A binder for this site on bacteriohemerythrin, from Geoalkalibacter sp., has to solve a mixed chemical problem. The surface joins an N-terminal loop, whose backbone offers hydrogen bonds, to helices where nonpolar side chains lie among charged ones. All structures and binding outcomes here come from computation, not measurement.

Target sequence: MTITAFIQWTPAYSVRNTVLDRQHQFVIEVINELYQARLHRRTALEFRAIFQKLSQYTRTHLAYEEKFLADNGYPEQEAHARLHQAMKIRIHAIEQQNETDDVDISQELFDFLKDWWLTHILEEDMRYAKYFENRSS

Starting design, a 71-residue minibinder: SESQKELMKKYLKELKELQKAGKDSELTRAVIETIKRFLKFVDEIEDEDDVDFKAKQIKILFKRAKAEAAQ

The binder meets the target mainly through its helix 3, with helix 2 alongside. Each trial is compared with the current lead, initially the starting design. Substitutions always refer to the binder.

In the first trial, A30→Y + R64→I is predicted to be strongly deleterious. The variant has no reliable bound pose. In helix 2, A30 only grazes target T10 and A12, so tyrosine may not fit. In helix 3, R64 packs against target M126 and hydrogen-bonds to the backbone of A12 and L122, bonds an isoleucine side chain cannot make.

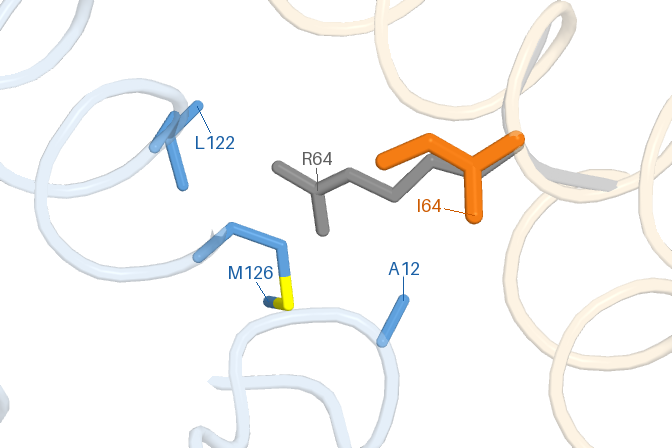
R64→I, overlaid on the earlier pose near target A12, L122 and M126, with the old side chain gray, the new one orange and target residues blue. Dashes in these pictures mark polar contacts in a single prediction; some don't hold up in repeat predictions, and the text doesn't count them.

F53→V + L61→K, both in helix 3, is predicted to be strongly deleterious, leaving the binding mode uncertain. F53 lies against target F6, I7, K114, W117 and L118, and L61 against target A12 and Y13. Valine probably underfills the first patch, while lysine brings charge to the second.

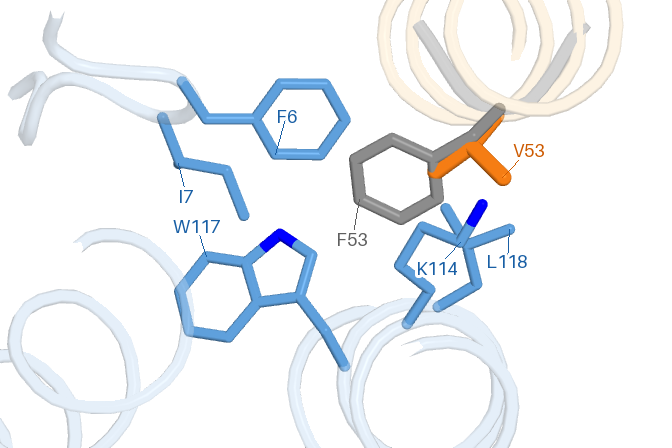
F53→V, overlaid on the earlier pose, with target F6, I7, K114, W117 and L118.

For F53→A + K54→R, the prediction is strongly deleterious. No dependable pose emerges. K54 packs on target F6 and hydrogen-bonds to its backbone. Arginine keeps that positive charge, so removing the neighboring ring is the likelier cause, though the two are not separated.

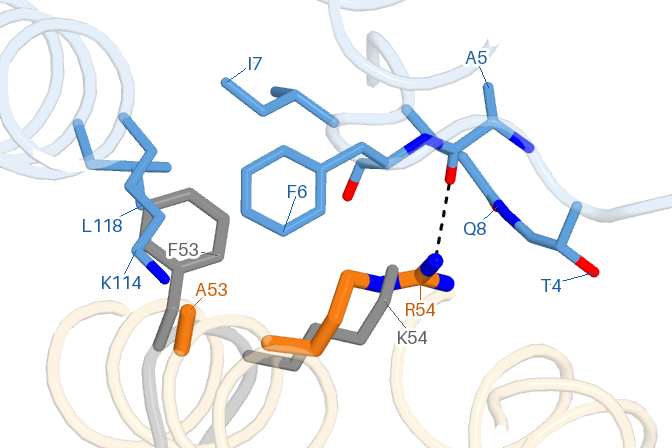
F53→A + K54→R beside target F6, I7, K114 and L118.

A30→S + R37→Y, in helix 2, is predicted to be beneficial and becomes the current lead. S30 hydrogen-bonds to target T10 and packs on A12. Y37 gives up arginine's bond to target Q8, but packs on I3 and Q8 and bonds to the A5 backbone. Binder E44 also gains backbone bonds to target T2 and I3. A fuller grip on the loop plausibly outweighs R64's lost bond to target A12.

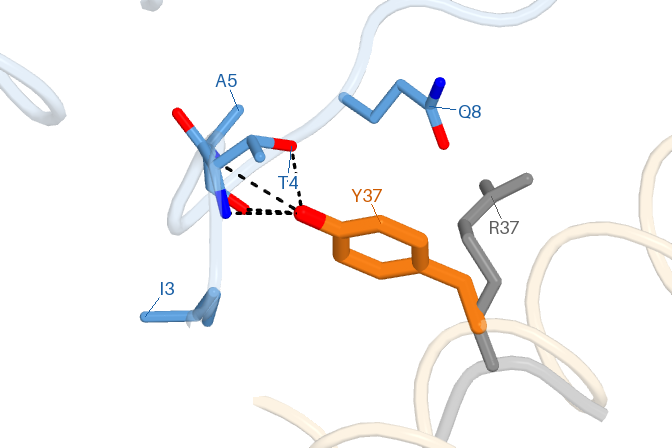
R37→Y with target I3, T4, A5 and Q8.

L27→F + D50→T + F53→L + K56→Y is predicted to be strongly deleterious, with no trustworthy placement on the target. In the current lead, L27 touches target A12, K56 touches L118, and D50 packs on F6 and F110 while forming a salt bridge with K114. Removing that charge pair and the adjacent ring together may undermine helix 3.

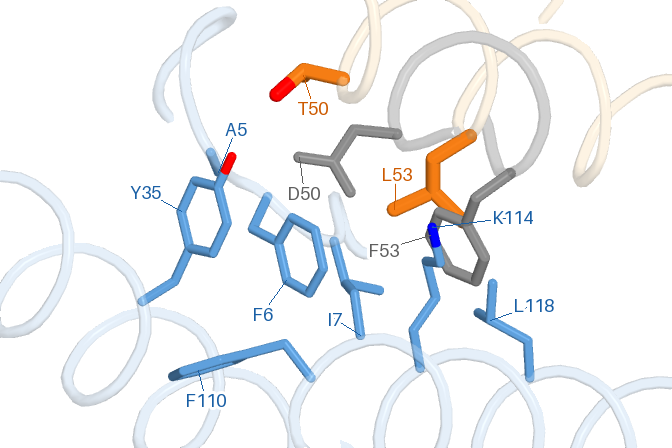
F53→L + D50→T near target F6, I7, F110, K114 and L118.

The next trial, E26→P + Y37→R + I45→L + R64→K, is predicted to be strongly deleterious. L45 and K64 preserve their predecessors' contacts. Position 26, however, loses target P11, and proline may distort helix 2. R37 bonds to target Q8 but lacks tyrosine's contacts with I3 and A5.

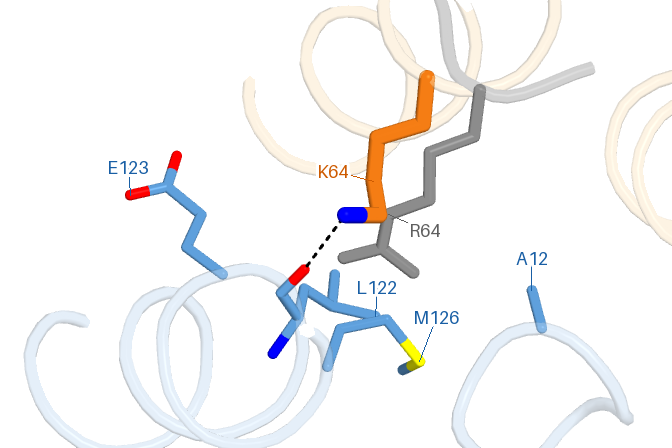
R64→K with target A12, L122, E123 and M126.

A strongly deleterious effect is predicted for Y37→R + F41→Y + V51→I + K54→R. R37 again holds only target Q8, and Y41 merely brushes M1, where F41 packs along M1, T2 and I3. Position 51 stays off the interface, and R54 shifts its backbone bond from target F6 to A5. Binder D50 gains a bond to target Y35, but S30 and E44 each lose one, suggesting a looser hold on the N-terminal segment.

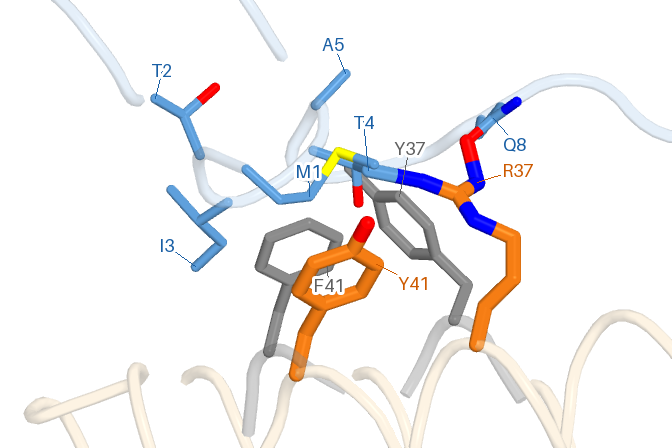
Y37→R + F41→Y along target M1, T2, I3, A5 and Q8.

Q4→D + D49→S is predicted to be neutral, and the current lead stays. Position 4, in helix 1, makes no lasting contact. Either side chain at 49, in helix 3, only skims target K114, so little changes at the interface.

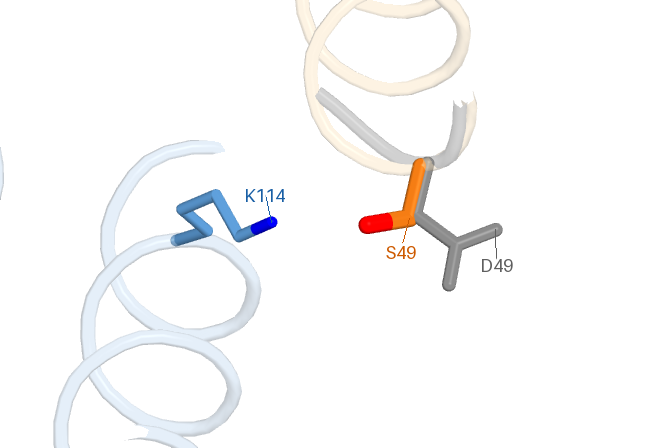
D49→S beside target K114.

T34→I + Y37→K + E44→D + R64→F is predicted to be strongly deleterious. I34 packs on target T10, but K37 touches only T4, and the shorter D44 loses glutamate's contacts with M1, T2 and I3. F64 rests on target L122 without arginine's backbone bond. The new packing apparently cannot replace what is lost.

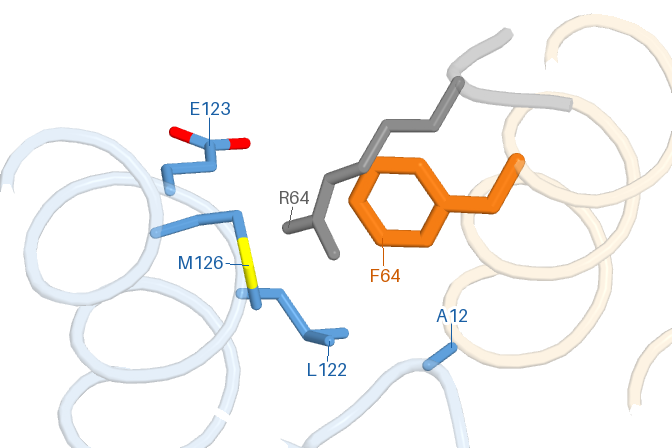
R64→F near target A12, L122, E123 and M126.

For E26→D + K40→Q + F53→L + R64→H, the predicted effect is deleterious. D26 loses target P11, while position 40 remains marginal. L53 keeps target F6, K114 and L118 and adds D115, but no longer reaches I7 or W117. H64 keeps the bond to target L122 but loses M126. Binder K56 gains a salt bridge to target D115, which seems not to offset the thinner packing.

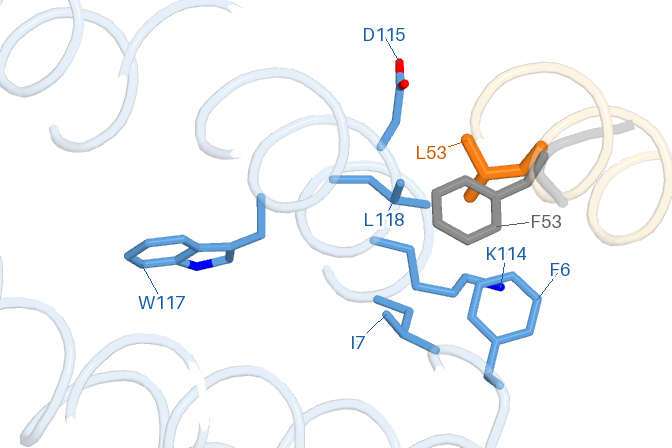
F53→L among target F6, I7, K114, D115, W117 and L118.

E44→A + Q57→F is predicted to be deleterious. Alanine gives up the bonds to the target's T2 and I3 backbone. In helix 3, Q57 hydrogen-bonds to target Y13 and W117, whereas F57 simply packs on L122. Aromatic residues can have polar groups that need partners, and phenylalanine supplies none.

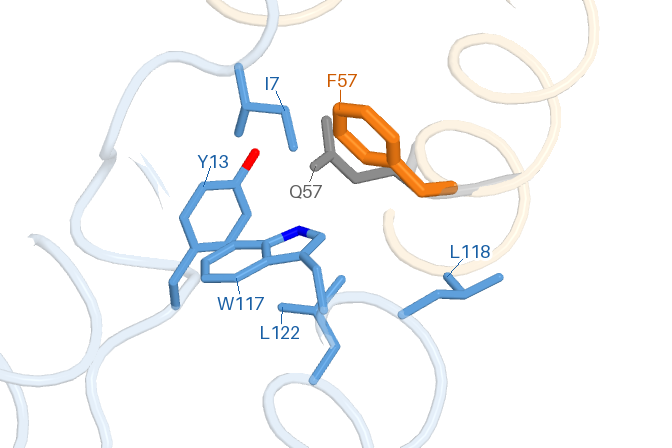
Q57→F with target Y13, W117, L118 and L122.

D50→W + F53→D is predicted to be strongly deleterious, and the model cannot settle on a pose. The swap removes the partner of target K114 from position 50 and puts a carboxylate against the largely nonpolar patch around target F6 and L118, where shedding water is probably costly.

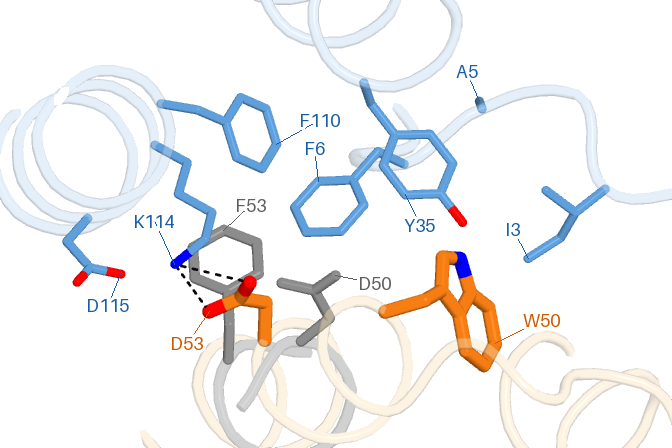
F53→D + D50→W near target F6, Y35, F110, K114 and D115.

The prediction for L27→V + K40→E + F53→W + L61→M is neutral, so none is carried forward. W53 keeps all of phenylalanine's contacts and bonds to the backbone of target K114. V27 still touches target A12, M61 adds L122, and E40 makes no stable contact. Hydrogen bonds from binder S30, E44 and Q57 are lost while R64 regains one, so gains and losses may cancel.

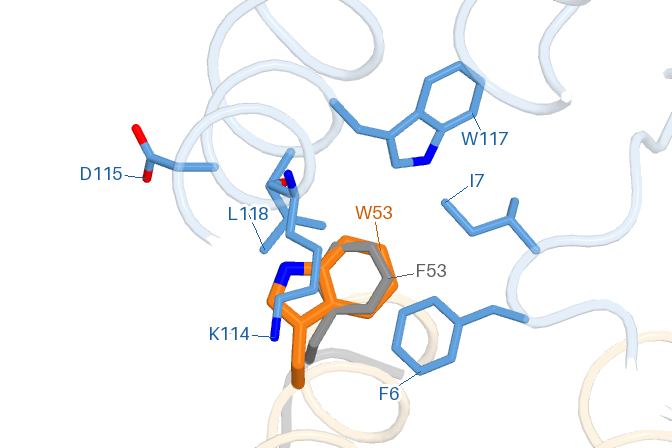
F53→W among target F6, I7, K114, W117 and L118.

E44→P + K54→E is predicted to be strongly deleterious. The complex has no well-defined pose. Proline cannot reproduce E44's bonds to the target loop and may disturb the end of helix 2. Glutamate cannot donate K54's bond to the backbone of target F6, and it reverses the charge.

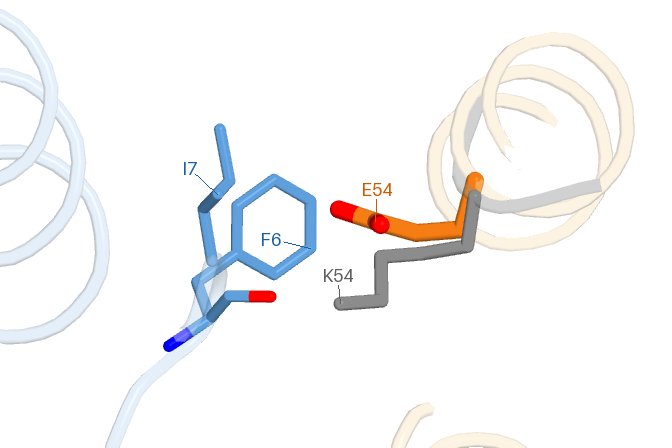
K54→E, overlaid on the earlier pose, beside target F6 and I7.

E14→A + E44→Q + D47→E + Q57→E is predicted to be beneficial, and all are carried into the current lead. Positions 14 and 47 have no persistent target contact. Q44, whose amide can both donate and accept, bonds to the backbone of target M1 and I3. E57 keeps the bonds to target Y13 and W117 and adds packing on Y13 and L118. Its carboxylate may suit those donors, although no substitution is isolated.

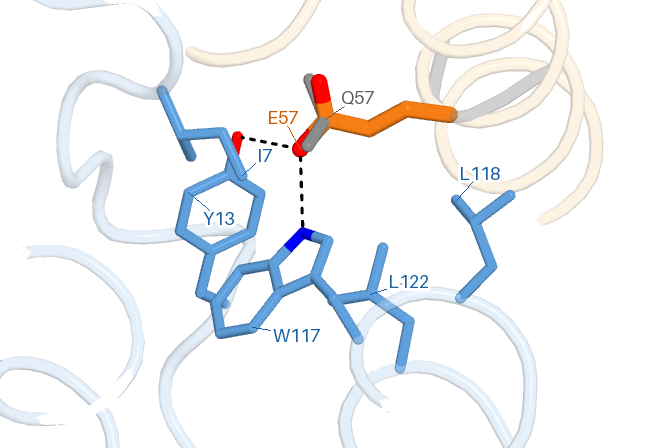
Q57→E with target Y13, W117, L118 and L122.

D49→S + K54→H is predicted to be beneficial and replaces the current lead. S49 now hydrogen-bonds to target Q107 and D111, and binder E47 and D50 also engage Q107. H54 still packs on target F6 without lysine's backbone bond, while Q44 loses target M1 and T2. Serine may approach the acidic D111 more easily than aspartate. Yet D49→S was part of a neutral trial earlier, so any benefit probably depends on its surroundings.

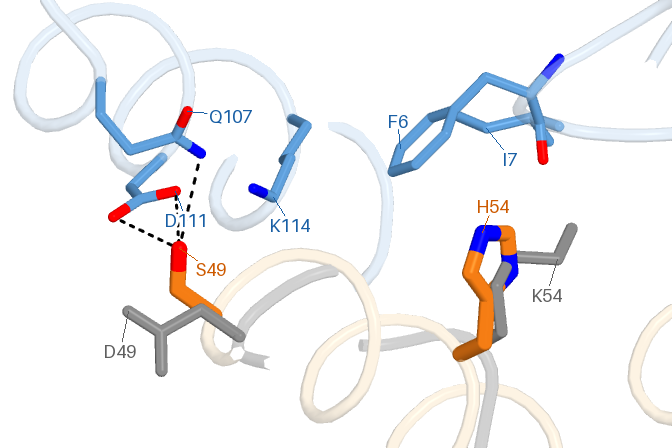
D49→S + K54→H with target F6, Q107, D111 and K114.

This design is the best overall, predicted to be far better than the start and to have a confidently modelled interface.

Final sequence: SESQKELMKKYLKALKELQKAGKDSELTRSVIETIKYFLKFVDQIEEESDVDFHAKEIKILFKRAKAEAAQ

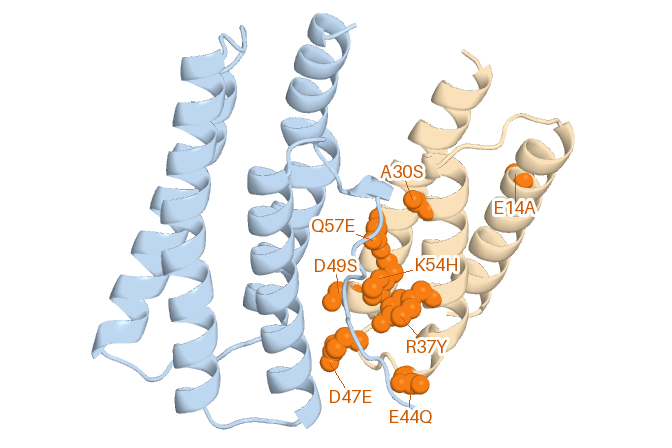
The final complex, with the target pale blue, the binder pale orange and side chains that differ from the start as orange spheres.

The predictions favor a large aromatic side chain at binder position 53, against target F6, I7, K114 and L118. Phenylalanine serves, and tryptophan appears tolerated. Around it they favor aspartate at 50 for target K114, a hydrogen-bond acceptor at 57 for Y13, a nonpolar residue at 61 over A12 and L122, and arginine at 64 for backbone bonding and packing on M126. Serine at 49 with histidine at 54 suits the final context.

Helix 2 does best with serine at 30 and with tyrosine at 37 and phenylalanine at 41 along the target's N-terminal loop. Glutamate or glutamine is favored at 44, though its contacts fade in the final model.

The predictions argue against a small or charged residue at 53, a basic one at 37, proline in helix 2, and trading hydrogen bonds at 57 or 64 for nonpolar bulk. Since every trial combines substitutions, each single-position preference remains an inference.